# Editing a minibinder against a bacterial acylphosphatase

The target was a bacterial acylphosphatase, a small enzyme that hydrolyzes acyl phosphates. Its binding site centered on the strand running from V76 to E83. Around this lay the target's strand residues W14, S16 and R48, loop residues G17, T18, D46, A74 and R75, and helix residues R68 and H69.

Target sequence: MDIVTDPLIARRVWISGTVQGVGFRYWTEKEAIRLGVGGTVRNLFDQRVEAEFEGPPEAVDSLTEWLRHGPPSARVSGIEVEEREPRGMTRFSAQ

Starting binder, 77 residues: DLLSRANRERYRTADKFLNKVKDFKGYYVEIKEYKGSKFYKYVLKLIAKDGDRRVEIEFFFDTLKEAEKLKKFVLSR

Structure prediction before any mutation:
């Protein structure tokens, strides 16, 4: 049974650099909501930010591109992207 | 200093990535000019695939010299 008529893609992303304490999670959530992307964003103990998200391909690509730069006060020095299977994440939350 | 911390973070992160993909068939690595940043001019890309699983990591640098040093580290692992 195919309940979803539009294709969804999902990604898990790790962002490195000066990315904690600079509003990264707040602005990621705002951008995800604007794009209609569901998922989560959180700080990791190793100073990275992790985001898991899913949605229409164009929206997921747009959020991924935004994450390469982050908010103005961040300085992203690297990004890891893993393609994942959608899990039914319909809301976005900062954790 | 800030450059030293950034380099230590890159090598630590690259090491974690290589451990994550150690059982993949292999990975492709390249350095390209990076036009998308006001801070960095080069990107090192590592792309690993194994069946349906695809993982990619990018590291951003302001000098080619530092990008090439990390590439050598990655290729020597």

All structures and binding outcomes here were predictions from modeled interfaces, and none was measured. Each variant was made by editing the binder and was compared with the template, meaning the best design up to that point.

## Variant 1: D52N

Binder D52 sat in a loop and had no persistent contact with the target. Changing it to asparagine left predicted affinity essentially unchanged, and the template stayed. N52 also remained clear of the target, so the lost charge probably mattered little. Elsewhere, binder Y40 gained a hydrogen bond to target R75.

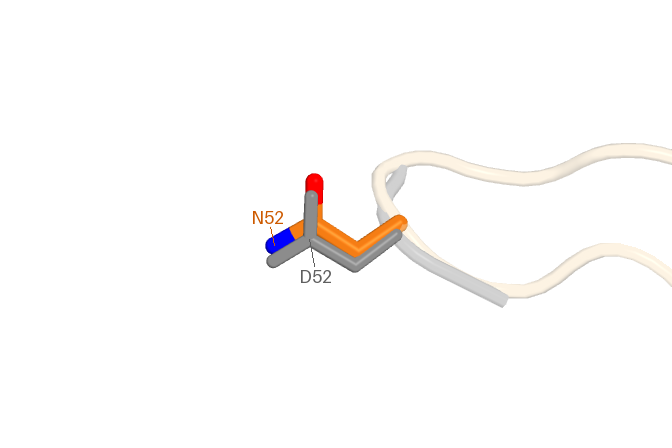
Binder edit D52N has no target residue close enough to draw; close-ups show old side chains in gray, new ones in orange and target residues in blue. Dashes in these pictures mark polar contacts in a single prediction; the description keeps to bonds found in a majority of the models.

## Variant 2: R12K/E58R

R12, in the binder's first helix, only grazed target D46. E58, in its third strand, formed a salt bridge with target R68 and met target I79 through both packing and backbone hydrogen bonding.

The pair was strongly disfavored by the calculation and was discarded. No reliable bound arrangement emerged. Placing arginine opposite target R68 plausibly turned attraction into repulsion, although R12K could have contributed.

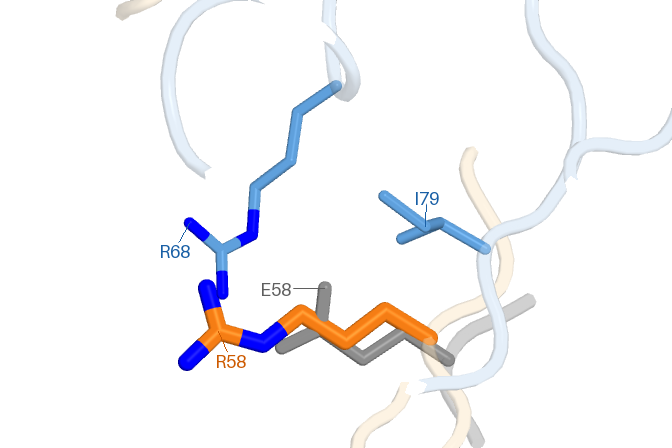
Binder edit E58R is shown with target R68 and I79.

## Variant 3: G26S/E56D

G26, in the binder's first strand, lay away from the target. E56, in the third, was hydrogen-bonded to target V81, backbone to backbone.

Predicted affinity increased, and this variant became the template. S26 made no lasting contact, D56 kept the backbone pairing, and binder Y40 gained a hydrogen bond to target R75. That bond had also appeared in variant 1 without benefit, so the contacts did not explain the gain.

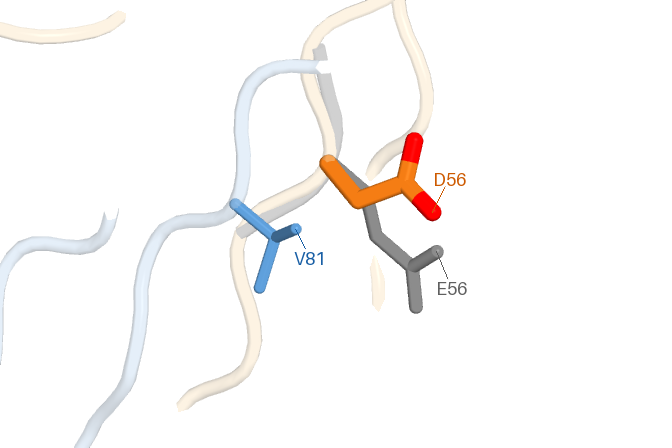
Binder edit E56D is shown with target V81.

## Variant 4: K16R/F39A/I57Q/F60L

Binder helix residue K16 formed a salt bridge with target D46 while lying near the like-charged R48. Loop residue F39 rested against target R75, and strand residue I57 against target E80. F60 covered target V76 through I79 and paired with the backbone of S77.

Together the edits were predicted to destabilize the complex severely, and none was kept. The model could not place the binder with confidence. Several nonpolar contacts had been trimmed or made polar at once, a likely cause that could not be assigned to one edit.

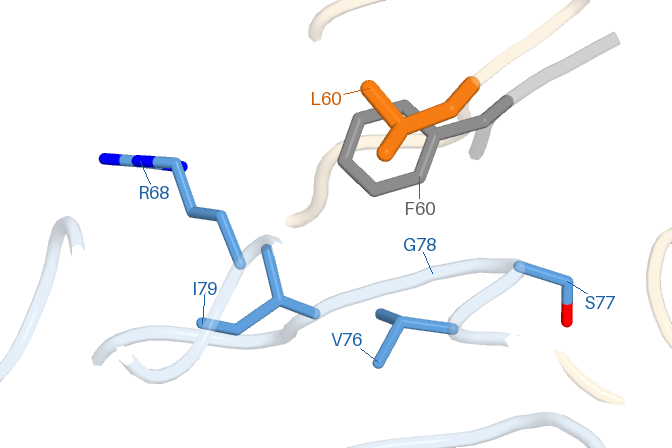
Binder edit F60L is shown with target R68, V76, S77, G78 and I79.

## Variant 5: Y34W/V55D/I57H/F59A

Binder loop residue Y34 brushed target R68 and H69. In the third strand, V55 lay against target E80 and E82, I57 lay against E80, and F59 skimmed target S77 and G78.

Predicted binding was about the same, so the template stood. W34 packed against target R68 and H69, H57 hydrogen-bonded to E80, and A59 remained peripheral. However, D55 put negative charge beside target E82, and binder R54 lost its backbone bond to target E83. Gains and losses may have canceled.

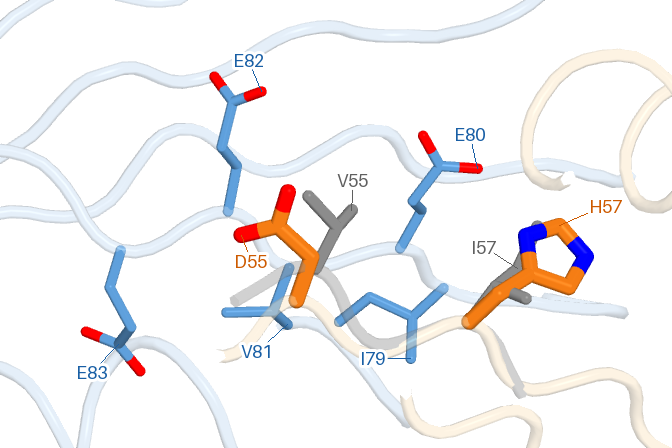
Binder edits V55D/I57H are shown with target I79 through E83.

## Variant 6: D52N

This loop edit was repeated on the template carrying G26S/E56D, where D52 still had no regular target partner. Again the calculation showed no clear preference, and the edit was not adopted. N52 stayed outside the interface, consistent with a position indifferent to this swap.

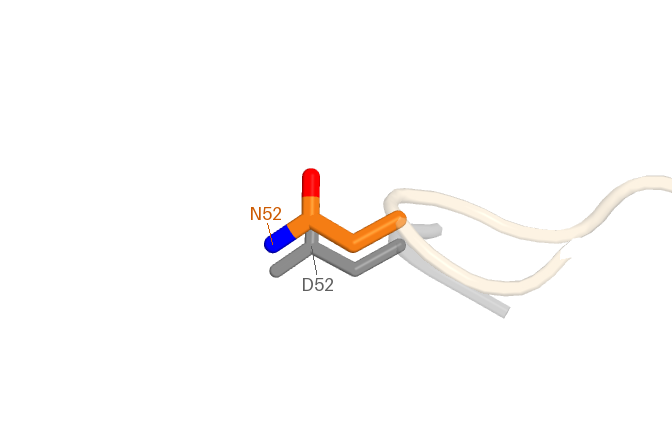
Binder edit D52N is shown with no target residue near enough to appear.

## Variant 7: R12H/T13L/Y40H/E58I

In the binder's helix, R12 lightly touched target D46, and T13 did likewise with S16 and R48. Loop residue Y40 hydrogen-bonded to target R75 and packed against R75 and S77. E58 held its salt bridge with target R68.

Predicted affinity decreased sharply, and the set was dropped. H12 lost touch with the target, while L13 settled against target R48. H40 traded the tyrosine's contacts for a hydrogen bond to the backbone of target V76. I58 kept its contacts with target I79 but could not form the salt bridge. Weakened engagement of target R68 and R75 offered a plausible explanation.

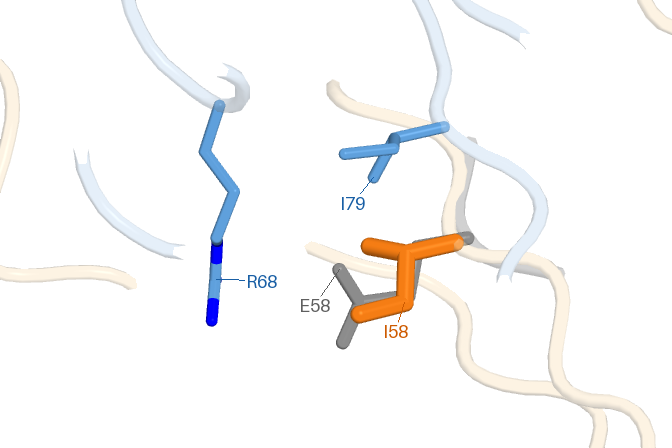
Binder edit E58I is shown with target R68 and I79.

## Variant 8: I57R

Binder I57 packed against target E80. With arginine in its place, predicted binding was much weaker, and isoleucine was retained.

R57 formed a salt bridge with target E80, hydrogen-bonded to S16 and packed against I79 and E80, but it also approached the positive R48. Meanwhile, binder Y40 lost its hydrogen bond to target R75, and binder F60 lost its packing with target I79. Repulsion and disturbed contacts elsewhere apparently outweighed the new salt bridge. A charged side chain has to suit every neighbor within its reach.

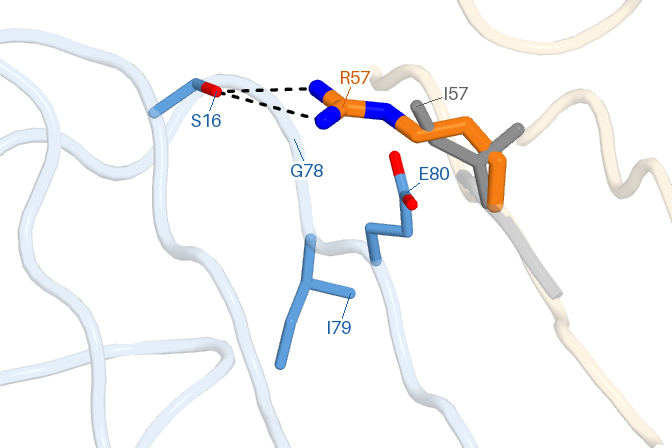
Binder edit I57R is shown with target S16, G78, I79 and E80.

## Variant 9: K16E/K35S/D52N/D56S

Binder K16 bridged to target D46, close to the positive R48. Loop residues K35 and D52 had no sustained target contacts, and D56 paired with the backbone of target V81.

The calculation favored this combination, and all four edits entered the template. S35 and N52 stayed off the target, and S56 preserved the pairing. E16 gave up the salt bridge and sat near the like-charged target D46, but binder R12 took over that bridge, itself coming near target R48. Binder E9 also came to rest against target S16. A better-seated helix may have helped, though similar contacts had appeared in variant 5 without a net gain.

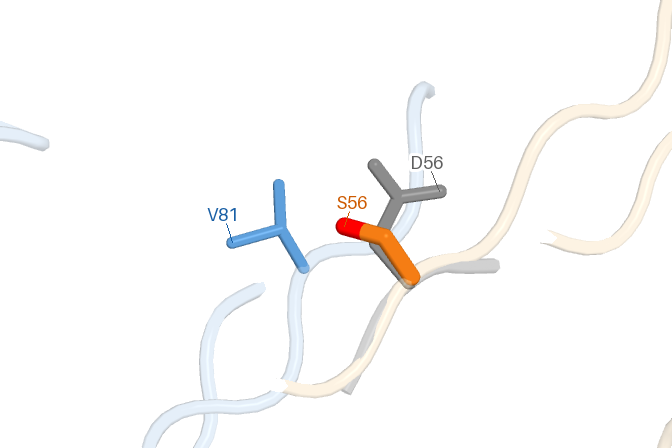
Binder edit D56S is shown with target V81.

## Variant 10: R10N/K20E/F39W/F59L

In the binder's helix, R10 grazed target S77, and K20 formed salt bridges with target E80 and E82. F39 lay against target R75, while F59 skimmed S77 and G78.

A large decrease in predicted affinity ruled this variant out. N10, W39 and L59 made much the same contacts as their predecessors, but E20 replaced the salt bridges with a like-charge approach to target E80. Binder E9 lost contact with target S16 and G17, and binder R12 lost its bridge to D46. The charge reversal was a likely contributor, though it was not tested alone.

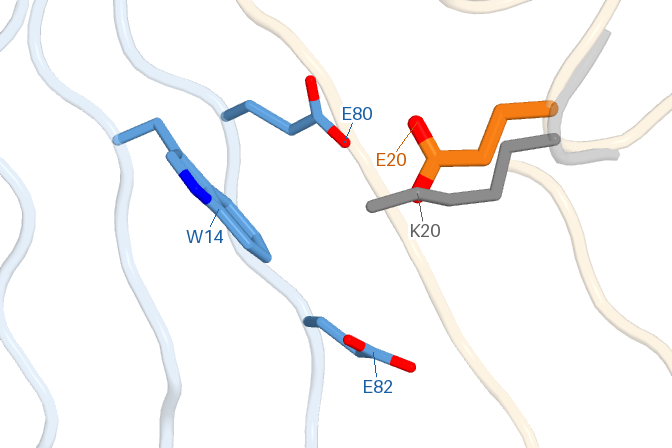
Binder edit K20E is shown with target W14, E80 and E82.

## Variant 11: F17W/I57L

Binder F17, from the helix, and I57, from the third strand, both pressed against target E80. The edits were predicted to destabilize the complex and were not carried forward.

W17 and L57 still reached target E80, but binder E9 lost its contacts with target S16 and G17, and binder R12 its salt bridge with D46. A larger ring beside a differently branched neighbor may have shifted the helix.

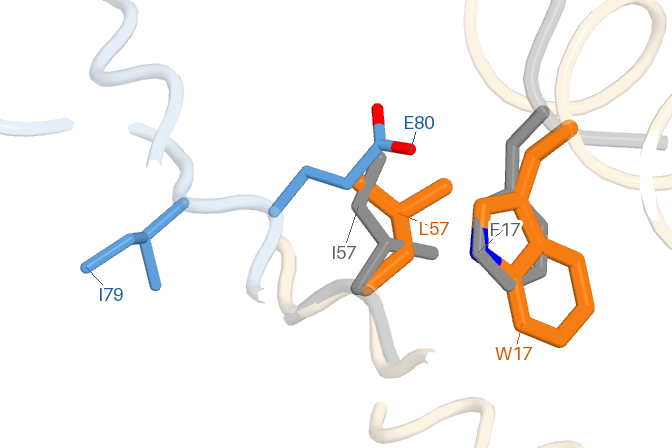
Binder edits F17W/I57L are shown with target I79 and E80.

## Variant 12: Y40L

In this template, binder Y40 packed against target R75 and S77. Leucine was heavily disfavored by the calculation, so tyrosine stayed.

L40 made only a glancing contact with target V76, and the same helix contacts were lost as in variant 11. This single edit suggested that hydrophobicity was not enough here. Tyrosine offers a long, flat surface for an arginine to lie against, along with a hydroxyl that can hydrogen-bond.

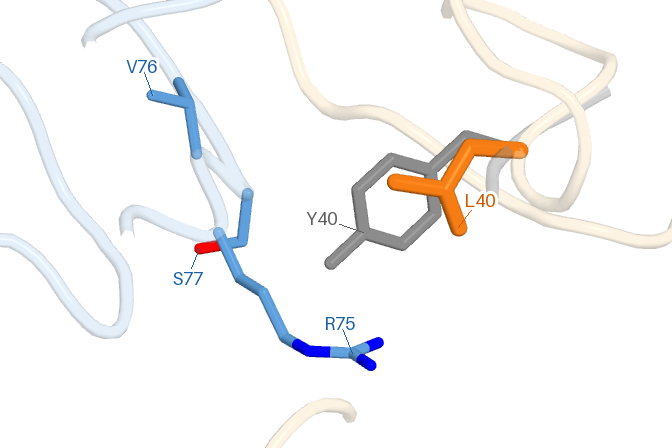
Binder edit Y40L is shown with target R75, V76 and S77.

## Variant 13: A6E

A6, early in the binder's helix, made no consistent contact with the target. Glutamate was predicted to stabilize the complex, and the variant became the template.

E6 formed a salt bridge with target R75 and packed against S77. Farther along the helix, binder R12 and T13 gained packing against target D46 and R48, respectively. The longer, acidic side chain apparently reached a charge that alanine could not, and may have steadied the helix as well.

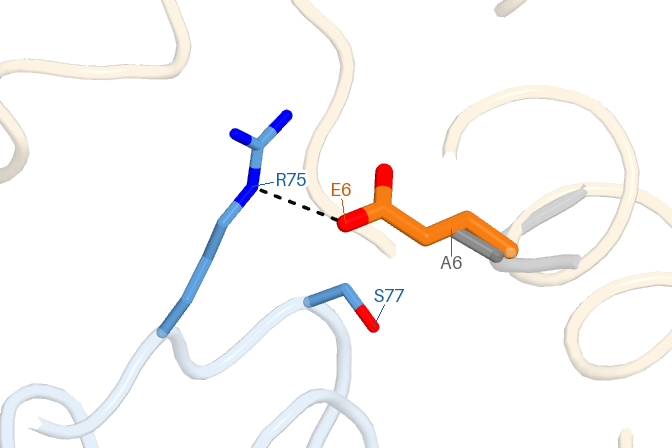
Binder edit A6E is shown with target R75 and S77.

## Variant 14: F59L

Binder F59 had only marginal contact with target S77 and G78. Predicted affinity decreased with leucine, and the template was kept.

L59 made the same faint contacts, yet binder E9 let go of target S16 and G17, and binder R12 lost its packing with D46. The effect may have been indirect, but the local contacts did not explain it. Alanine had been tolerated here among the edits of variant 5, so a simple need for bulk was doubtful.

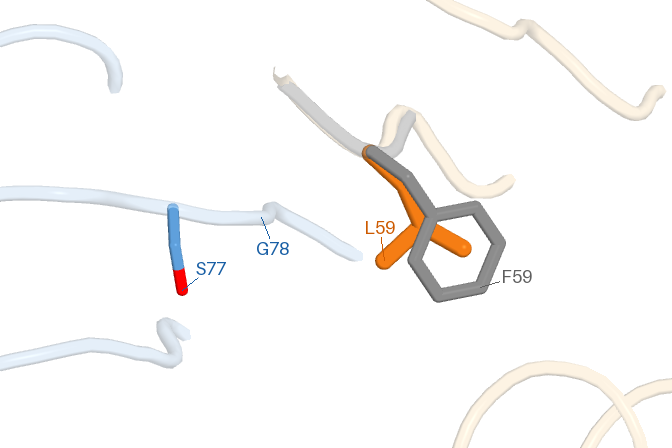
Binder edit F59L is shown with target S77 and G78.

## Variant 15: Y34L/Y40W/I57V/E58Q

Binder Y34 brushed target R68 and H69, and Y40 engaged R75 and S77, with a hydrogen bond to R75. I57 lay against target E80, and E58 bridged to R68.

Predicted binding was weaker, and the edits were set aside. L34 just reached target R68, and V57 still met E80. W40 covered target R75 through S77, but its hydrogen bond went to the backbone of V76. Q58 kept its contacts with target I79 and reduced the salt bridge to a hydrogen bond. Binder R12 also lost its bridge to target D46. The missing charge pairs may have mattered, though no edit was isolated.

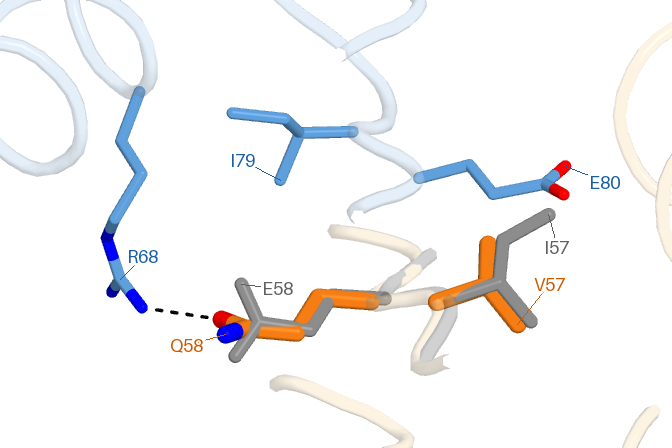
Binder edits I57V/E58Q are shown with target R68, I79 and E80.

## Variant 16: E6A/E9R

Binder E6 bridged to target R75 and touched S77. E9, a helical turn away, packed against target S16 and hydrogen-bonded to the backbone of G17.

Predicted affinity decreased steeply, and both glutamates were retained. Neither A6 nor R9 held a target contact, and binder R12 lost its grip on target D46. Undoing A6E presumably surrendered the gain of variant 13, and E9R may have loosened the helix further.

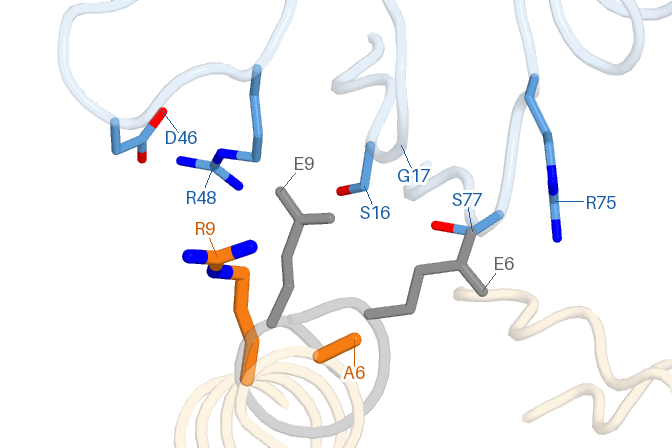
Binder edits E6A/E9R are shown with target S16, G17, D46, R48, R75 and S77.

## Variant 17: L2M/F60I

L2, at the start of the binder's helix, rested against target R75. F60 spanned target V76 through I79 and paired with the backbone of S77.

The calculation strongly disfavored the pair, leaving the template in place. M2 left target R75 and only grazed T18. I60 kept the backbone bond and packed against target R68, V76 and S77, but no longer covered G78 or I79. Binder E9 also lost its target contacts. The branched side chain seemed a poor substitute for the broad ring, although L2M may have shared the cost.

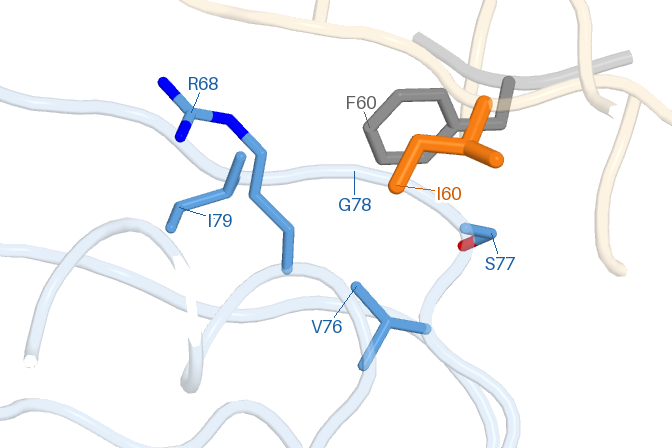
Binder edit F60I is shown with target R68, V76, S77, G78 and I79.

## Variant 18: E16D/F60H

Binder E16 by now only brushed target R48, while F60 lay across target V76 through I79. These edits were predicted to destabilize the complex markedly and were not adopted.

D16 had no lasting target contact. H60 kept the pairing with target S77, packed against V76 and S77, and added a hydrogen bond to the backbone of V76. Like isoleucine, however, it missed target G78 and I79, and binder E9 again disengaged. A smaller, more polar ring probably covered this patch less well, though E16D's share remained unknown.

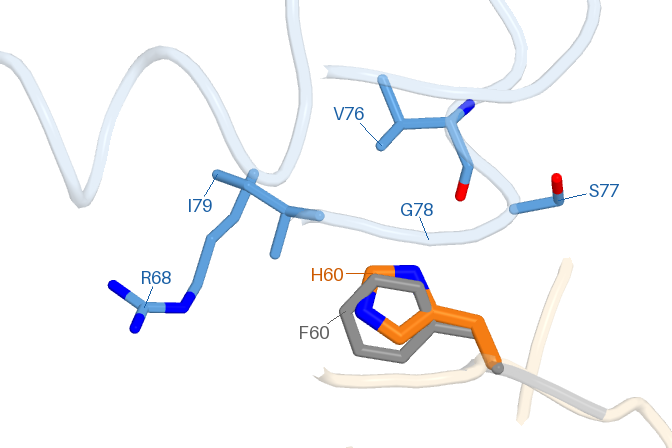
Binder edit F60H is shown with target R68, V76, S77, G78 and I79.

## The final design

The best design overall was variant 13, which differed from the start by A6E/K16E/G26S/K35S/D52N/E56S. Its predicted binding was far stronger than the starting binder's, and its interface was modeled with confidence.

Final sequence: DLLSRENRERYRTADEFLNKVKDFKSYYVEIKEYSGSKFYKYVLKLIAKDGNRRVSIEFFFDTLKEAEKLKKFVLSR

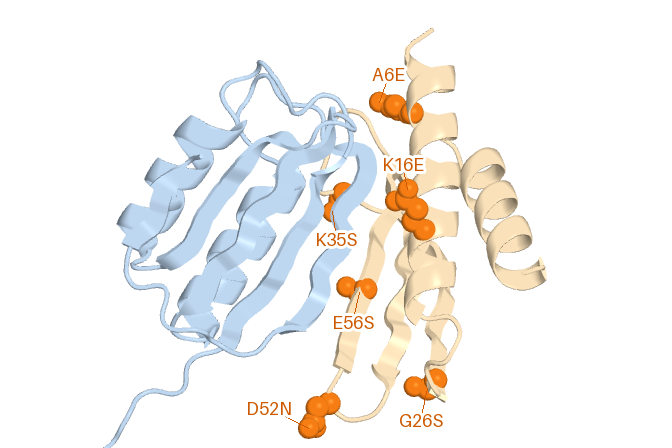
The final complex is shown with the target in pale blue, the binder in pale orange and side chains that differ from the start as orange spheres.

## What the predictions favored against this target

The predictions favored a binder strand paired along the target's strand, with binder R54, S56, E58 and F60 hydrogen-bonded to the backbones of target E83, V81, I79 and S77. Position 56 kept its pairing with each side chain tried. Other positions appeared more selective, with an acid preferred at binder 58 opposite target R68 and phenylalanine at binder 60 over target V76 through I79. Both preferences rested on combined edits.

Around target R75, single edits supported glutamate at binder 6 and tyrosine over leucine at binder 40, with binder L2 and F39 adding packing. At target E80 and E82, the best design offered positive charge from binder K20 and nonpolar contact from F17, V55 and I57. Binder E9 against target S16 and G17, and binder R12 against target D46, appeared to secure the helix, since many disfavored variants lost those contacts.

The predictions argued against arginine at binder 57, near target R48, and against leucine at binder 59 despite that position's slight contact. Less directly, they discouraged reversing the charges at binder 9, 20 and 58, or giving up aromatic coverage in exchange for a new hydrogen bond.